The surface this binder covers is largely helical and nonpolar, with adjoining loops and a few charged side chains. It belongs to an HTH arsR-type domain-containing protein.

Target sequence: MLDRRLAETYAAWFRALADATRVQILNLLAEHPEPMTVGQIVERVPVGQSTVSAHLKVLAEARFVLSDKRGTATLYRVNQRCVSCFPSAADLVMGKTPAEVEAMLP

The starting design is a 66-residue minibinder with three helices: MSEQEEFQIFMKYFTKAMEAAIEEIKNASGSSDDEDAVDSLSDEELIKIFAEHFKVAEEKFEAEMS

Predicted structure:
Amino acid sequence: MLDRRLAETYAAWFRALADATRVQILNLLAEHPEPMTVGQIVERVPVGQSTVSAHLKVLAEARFVLSDKRGTATLYRVNQRCVSCFPSAADLVMGKTPAEVEAMLP
Amino acid sequence: MSEQEEFQIFMKYFTKAMEAAIEEIKNASGSSDDEDAVDSLSDEELIKIFAEHFKVAEEKFEAEMS
């Protein structure tokens, strides 16, 4: 039913979200009204700055998080469009058509 | 309701689903390290576990929005 290459793509997305600290960071960015620096994120999660930076790289590579430079600081925010499409991607895994998933991609 | 308020409600359930899937995987493997537990799963096992939790989260989200 599900094509192998499509399944590998979805597994990669789920693996990017399959860390409790990464989920906490994503949720924090989603709840916070303004984009956040790494230092601001470190103040609210139980891991150090190098770990937060590594998690943000994973989330950004999967397109769940966006970054923007403001002066000497990098600000991170949730990619709301990508995250909001995720239940539809789960529905595709469970039998929905590929066209609905493709509409969620940039 | 605004799109931002709707997104906040969505994130409440989506976050819970992700945490529940991770916890299920950790409990099954006996590992306390998320990456070790997840790395031990095939793509098919991973997809099945996450998809089941996301389906529950979608149902709860829809119920709150109705």

All structures and binding outcomes here are computed predictions, with no measurements behind them. Each round mutates the incumbent, the best binder so far.

Do F10M, M11S and I47W loosen the binder's hold? Yes, the predicted hold is far weaker. In the starting design, Phe10 and Met11 of helix 1 cover the target's Val83 and Ala30, while Ile47 of helix 3 nestles against its Ala7, Tyr10 and Ala11. The variant cannot be placed reliably, so crowding by tryptophan is only a possibility.

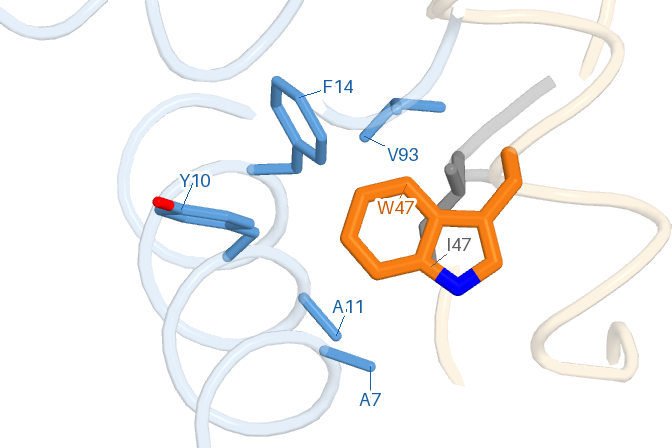
I47W, with the old side chain gray, the new one orange, and target Ala7, Tyr10, Ala11, Phe14 and Val93 blue. These views use one predicted model apiece and draw its polar contacts as dashes; a bond that most other predictions lack is treated as absent in the text.

If the binder carries F7N, Q8L and V38Y, does binding strengthen? No, it is predicted to weaken greatly, leaving no dependable pose. Phe7 normally lies against the target's Ala30, Val78, Gln80 and Val83, a mostly greasy patch that probably suits asparagine poorly. Leucine also cannot reproduce Gln8's side-chain hydrogen bond to the target backbone.

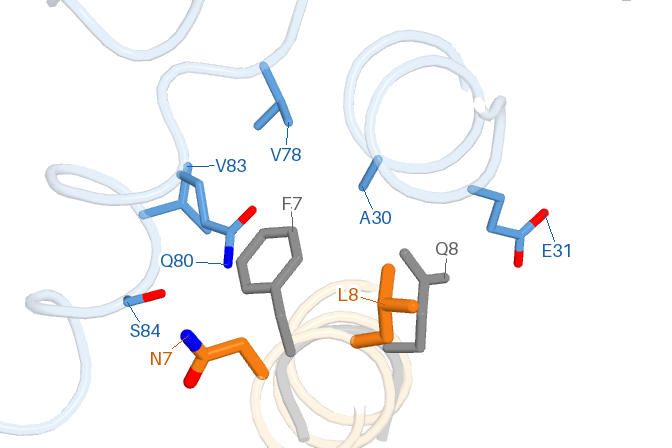
F7N and Q8L, overlaid on the earlier pose, near target Ala30, Val78 and Val83.

Imagine the incumbent with only F10H, L41Y and K55Y changed: how does affinity compare? It is predicted to be lower. His10 keeps the target's Ser84 and Pro87 but loses Val83, perhaps because histidine is more polar than phenylalanine. Tyr41 retains the hydrogen bond to target Arg15, which uses the binder's backbone.

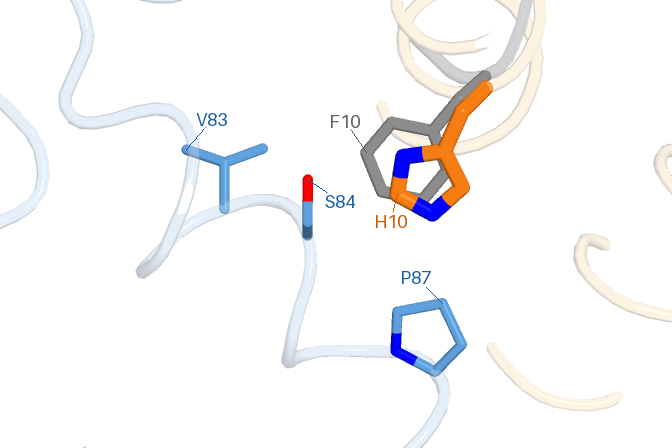
F10H beside target Val83, Ser84 and Pro87.

What do F10L, E35Y and L41W do to recognition of the target? Predicted recognition suffers badly. Replacing Glu35 removes a negative charge near target Asp19, which sounds helpful, but the binder also gives up the Phe10 ring. The new arrangement is too uncertain to show which matters.

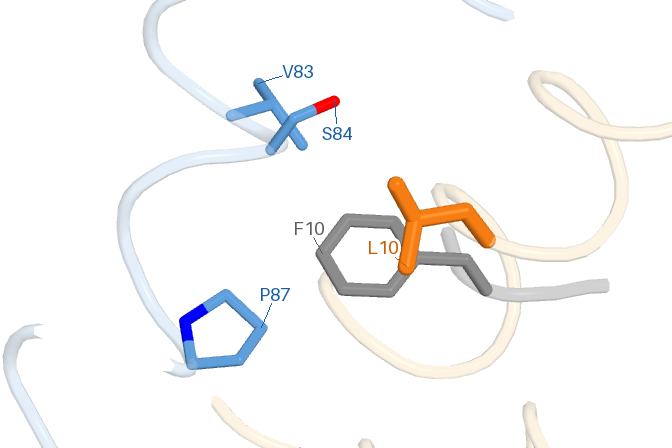
F10L with target Val83, Ser84 and Pro87.

Would one expect F14I, V38D and D43F to bind less well than the incumbent? Yes, much weaker binding is expected. The new contacts are unclear, but the mutations remove a ring from the target's Val83 and Phe86, put a charge beside its Ala18, and eliminate Asp43's salt bridge to its Arg15.

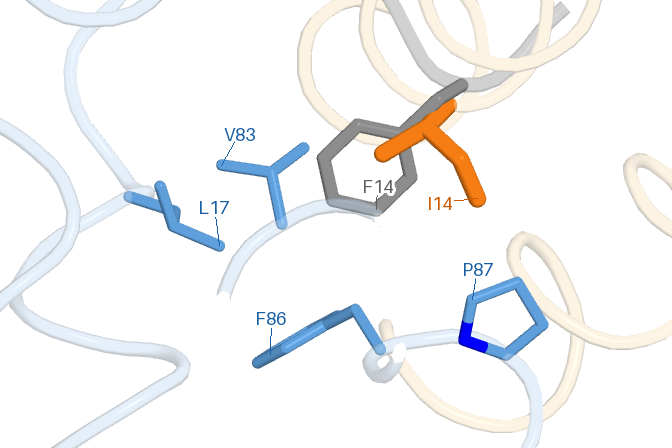
F14I, overlaid on the earlier pose, among target Leu17, Val83, Phe86 and Pro87.

Do F10V, F54Y and E58Y reduce the binder's grip? Yes, the modelled grip is reduced. Val10, probably too short, makes no lasting contact where phenylalanine reaches the target. Tyr54 trades the target's Phe14 and Phe86 for Pro87 and Ala90, while Tyr58 only grazes that proline.

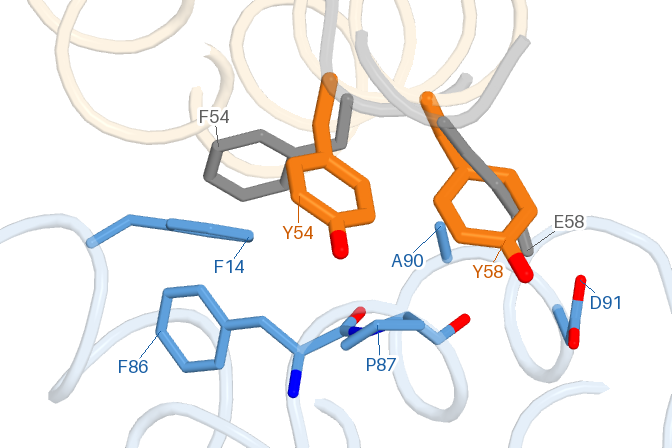
F54Y and E58Y near target Phe14, Phe86, Pro87 and Ala90.

With F7I, M11Y and L46K, does binding get stronger? No, it weakens sharply in the prediction, and the pose is unresolved. Leu46 ordinarily rests against the target's Ala11, Phe14 and Arg15, so lysine might bring like charges together. The other mutations reshape the contact around target Ala30.

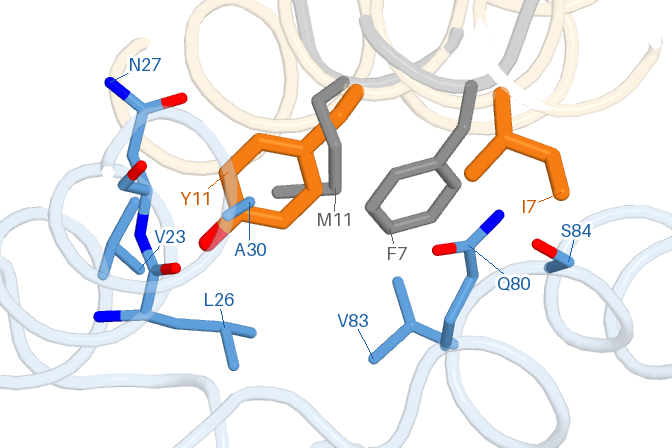
F7I and M11Y, overlaid on the earlier pose, near target Leu26, Ala30 and Val83.

Picture a version differing only by F7S, M11L and E58Y: where does its affinity fall? Far below the incumbent's, by prediction. No trustworthy complex emerges, but tiny, polar serine is unlikely to cover the target's Val78 and Val83 as Phe7 does.

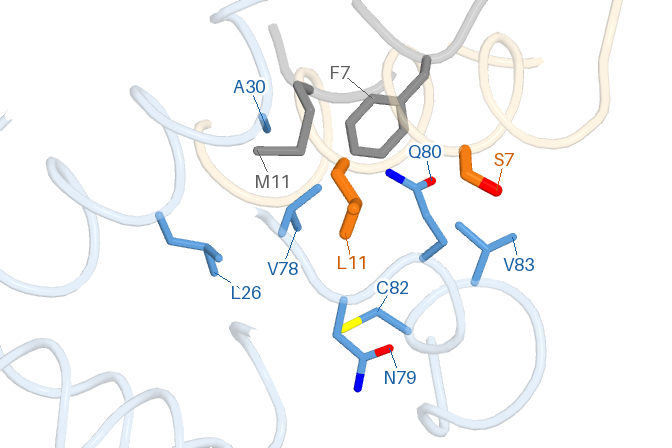
M11L and F7S near target Leu26, Ala30, Val78 and Val83.

How do F7T, M11H and D34N affect recognition? Computed recognition suffers severely, with no settled placement. Asparagine removes a charge near target Asp19, but both hydrophobic side chains against target Ala30 become polar, plausibly a greater cost.

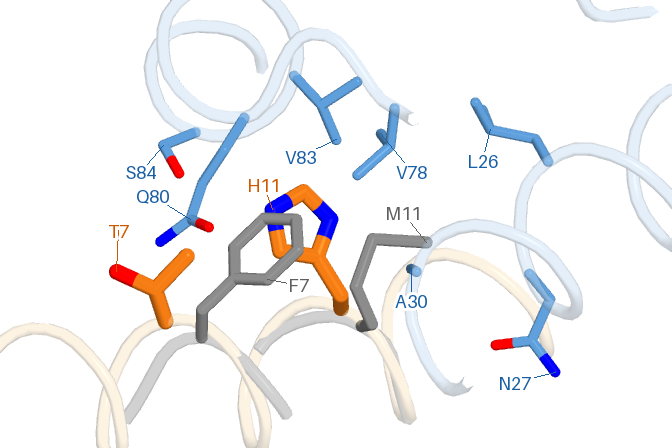
M11H and F7T, overlaid on the earlier pose, near target Ala30, Val78 and Val83.

Should we anticipate poorer binding from D34A, I47L and E58K? Yes, far poorer binding is predicted. Leu47 keeps isoleucine's neighbours, and Lys58 turns a like-charge pairing with target Asp91 into a salt bridge. However, Ala34 loses the hydrogen bond to the backbone of target Ala20, and Leu46 leaves target Ala11. An attractive new charge pair does not guarantee a better design.

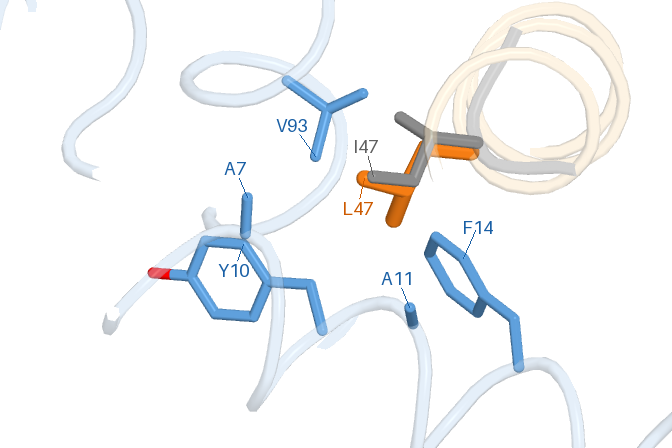
I47L among target Ala7, Tyr10, Ala11, Phe14 and Val93.

Do M11S, T15Q and D34R weaken the hold? Yes, the computed hold drops steeply. Arginine might complement target Asp19, but no reliable pose supports that idea. The mutations also replace two hydrogen-bonding residues, Thr15 and Asp34, whose target partners are Asn27 and Ala20.

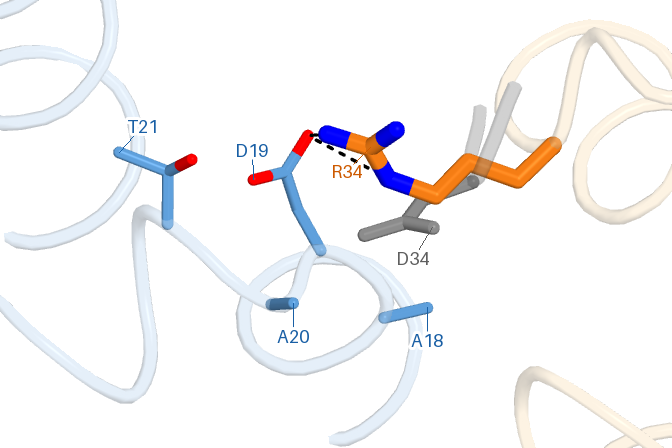
D34R beside target Ala18, Asp19, Ala20 and Thr21.

If the binder takes on F14L, D43E and E58D, does it bind more tightly? No, predicted binding is much weaker. Leu14 keeps target Phe86 but loses Val83, Glu43 pairs with target Arg4 instead of Arg15, and Asp58 finds no steady partner. Even conservative mutations can redirect contacts by changing reach.

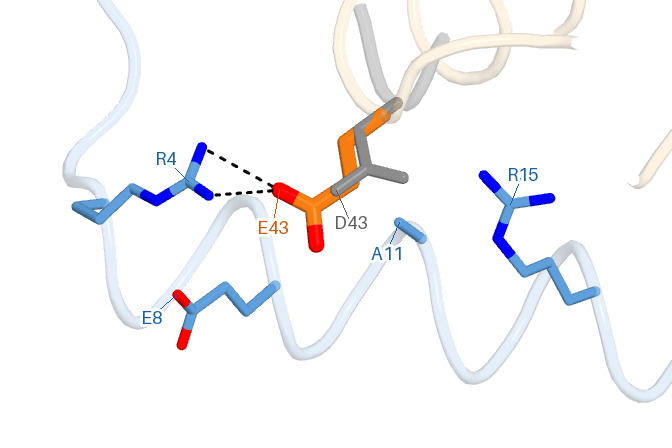
D43E with target Arg4, Glu8, Ala11 and Arg15.

Suppose the only differences are E19R, D43I and F54V: how does affinity compare? Modelled affinity is far lower, and the binder's position is uncertain. Isoleucine cannot form the salt bridge to target Arg15, and valine probably cannot span the target's Phe14 and Phe86 as Phe54 does.

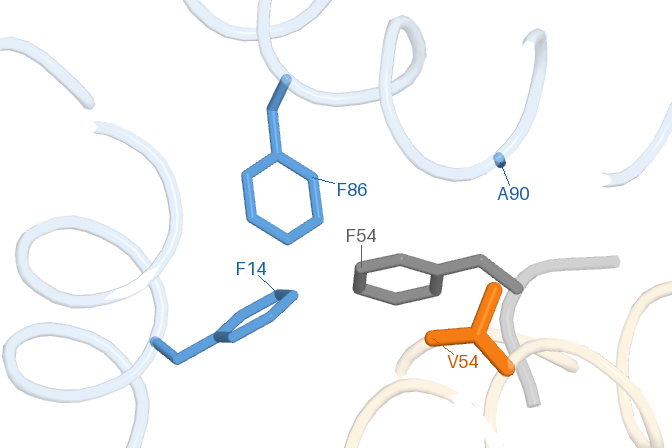
F54V near target Phe14, Phe86 and Ala90.

What happens to recognition with F7V, D34L and D39T? It is predicted to deteriorate greatly, without a credible pose. Asp39 only brushes target Arg15, so losing the Phe7 ring and the Asp34 hydrogen bond seems the likelier explanation.

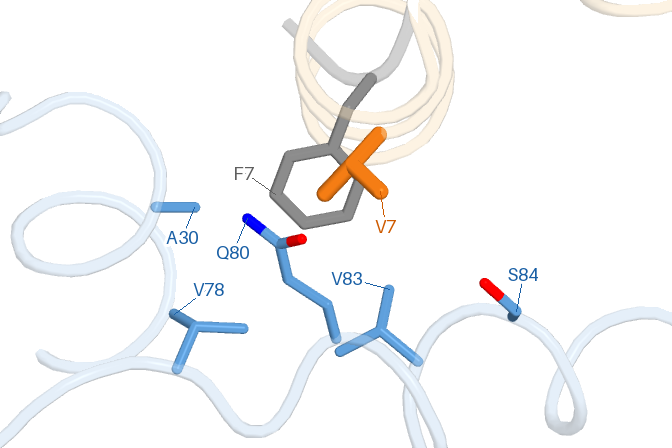
F7V among target Ala30, Val78, Gln80 and Val83.

Would one expect L46I, F54Y and K55G to bind less well? No, better binding is predicted, and all three carry forward into the new incumbent. Tyr54 leaves the target's Phe14 but keeps Phe86, adds Ser88, Ala89 and Leu92, and hydrogen-bonds to the backbone of its Pro87. Ile46 retains the target's Phe14 and Arg15, while Gly55 hardly makes contact. Tyrosine's ring and hydroxyl may suit this loop, but F54Y also appears in an earlier losing round, so context seems to matter.

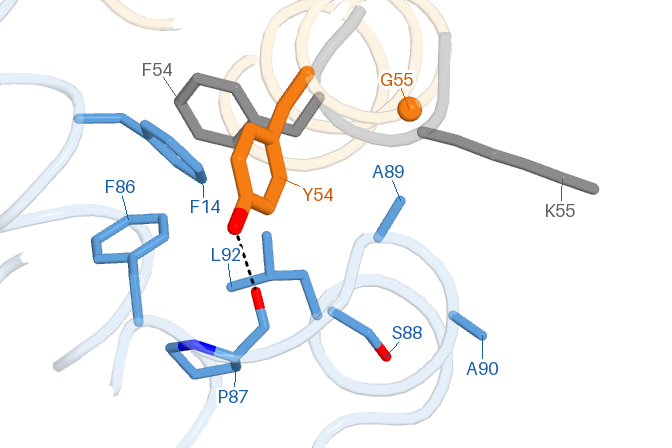
F54Y and K55G near target Phe86, Pro87, Ser88, Ala89 and Leu92.

Do M11L, I22L and I46L lessen this incumbent's hold? Yes, the predicted hold is greatly reduced. Leu11 exchanges the target's Leu26 and Val83 for Val78, whereas Leu22 adds its Ala20 and Leu46 regains its Ala11. These contacts do not explain so large a decline.

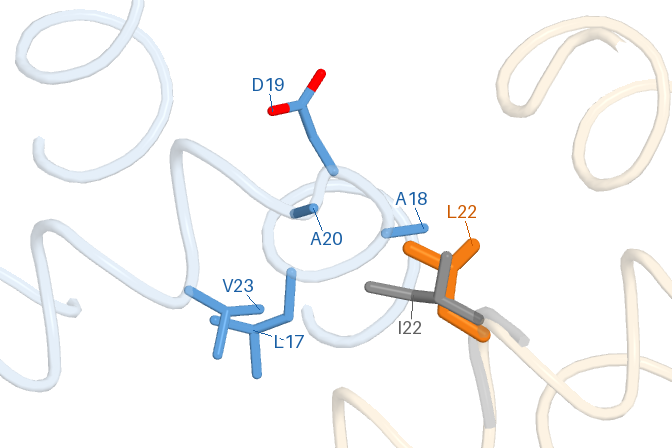
I22L beside target Ala18, Asp19 and Ala20.

Would S42Q, A51F and E58N strengthen binding? No, it is expected to weaken. Phe51 keeps alanine's contact with target Leu92 and also reaches Tyr10, Phe14 and Pro87, but binder Tyr54 loses the target's Ser88 and Ala89. The added bulk may displace its neighbour, while Gln42 and Asn58 keep the old contacts.

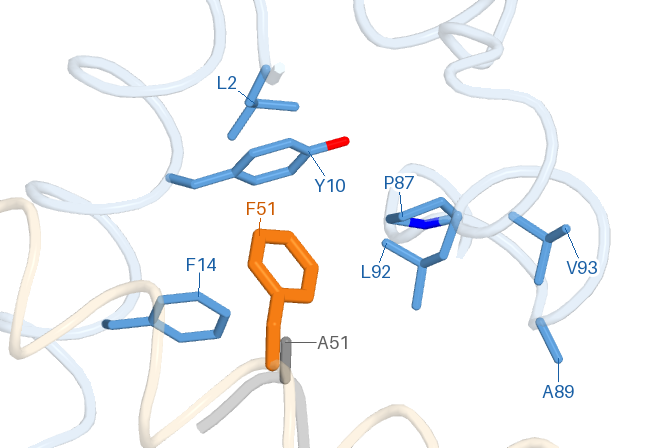
A51F among target Tyr10, Phe14, Pro87 and Leu92.

Imagine the incumbent with I46L, A51S and E58W: how does its affinity compare? Computed affinity is lower. Leu46 regains target Ala11, but Ser51 only skims the surface where alanine meets target Leu92. Hydrogen bonds from Glu58 to target Ala89 and from Thr15 to target Asn27 disappear, which may contribute.

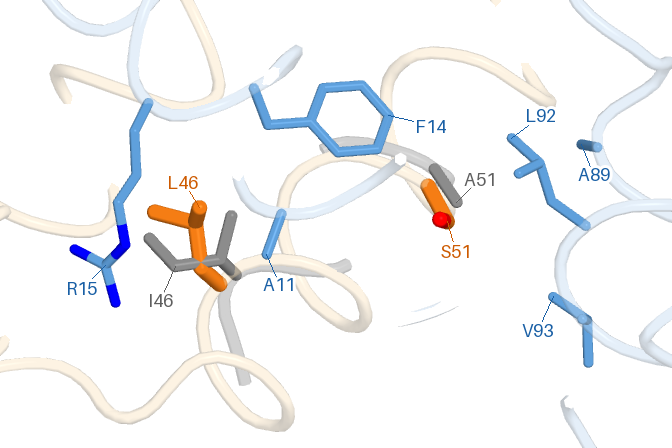
I46L and A51S near target Ala11, Phe14, Arg15 and Leu92.

How do E19L, V38A and A51S affect recognition? Predicted recognition improves, and all three are kept. Leu19 covers target Ala20 as well as Val23, a nonpolar pair that plausibly prefers leucine to glutamate. Ala38 gives up target Ala18 but preserves the backbone hydrogen bond to its Arg15. Ser51 now meets target Phe14, and its backbone bonds to that of target Ala89, although Tyr54 loses its bond to target Pro87. A51S also occurs in the preceding loss, and no single mutation can claim this gain.

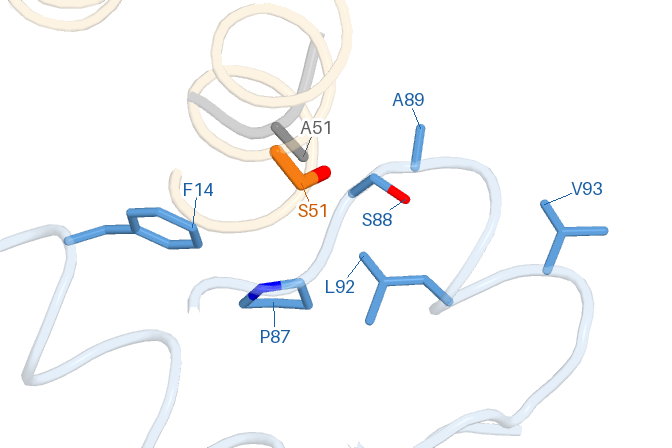
A51S near target Phe14, Ala89 and Leu92.

This last incumbent is the best design overall, carrying E19L, V38A, L46I, A51S, F54Y and K55G. It has a confidently modelled interface and is predicted to bind far better than the start.

Final sequence: MSEQEEFQIFMKYFTKAMLAAIEEIKNASGSSDDEDAADSLSDEEIIKIFSEHYGVAEEKFEAEMS

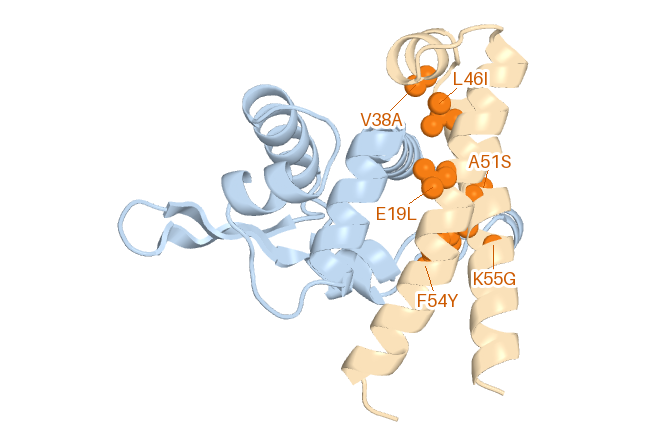
The final complex, with the target pale blue, the binder pale orange, and side chains differing from the start as orange spheres.

What does this target want from a binder? Because the mutations come in groups, the answer is an inference. Along binder helix 1, the predictions favor phenylalanines at 7, 10 and 14 and methionine at 11, covering the target's Ala30, Val78, Val83 and Phe86. Met18, Leu19 and Ile22 extend that nonpolar face, and Thr15 supplies a hydrogen bond to target Asn27.

Around target Arg15, they favor a short acidic side chain at binder position 43 and backbone hydrogen bonds from 38 and 41, with Asp34 bonding to target Ala20 nearby. On binder helix 3, they favor hydrophobic Ile46, Ile47 and Phe50, a small residue at 51, and an aromatic at 54 against target Phe86, with tyrosine doing well alongside Ile46 and Gly55.

The predictions disfavor combinations that shrink the helix 1 rings or make them polar, disturb the salt bridge to target Arg15, or crowd binder position 51. Every round that replaces binder Asp34 or Glu58 also fares worse, so a nearby like charge is not reason enough to remove an acidic residue.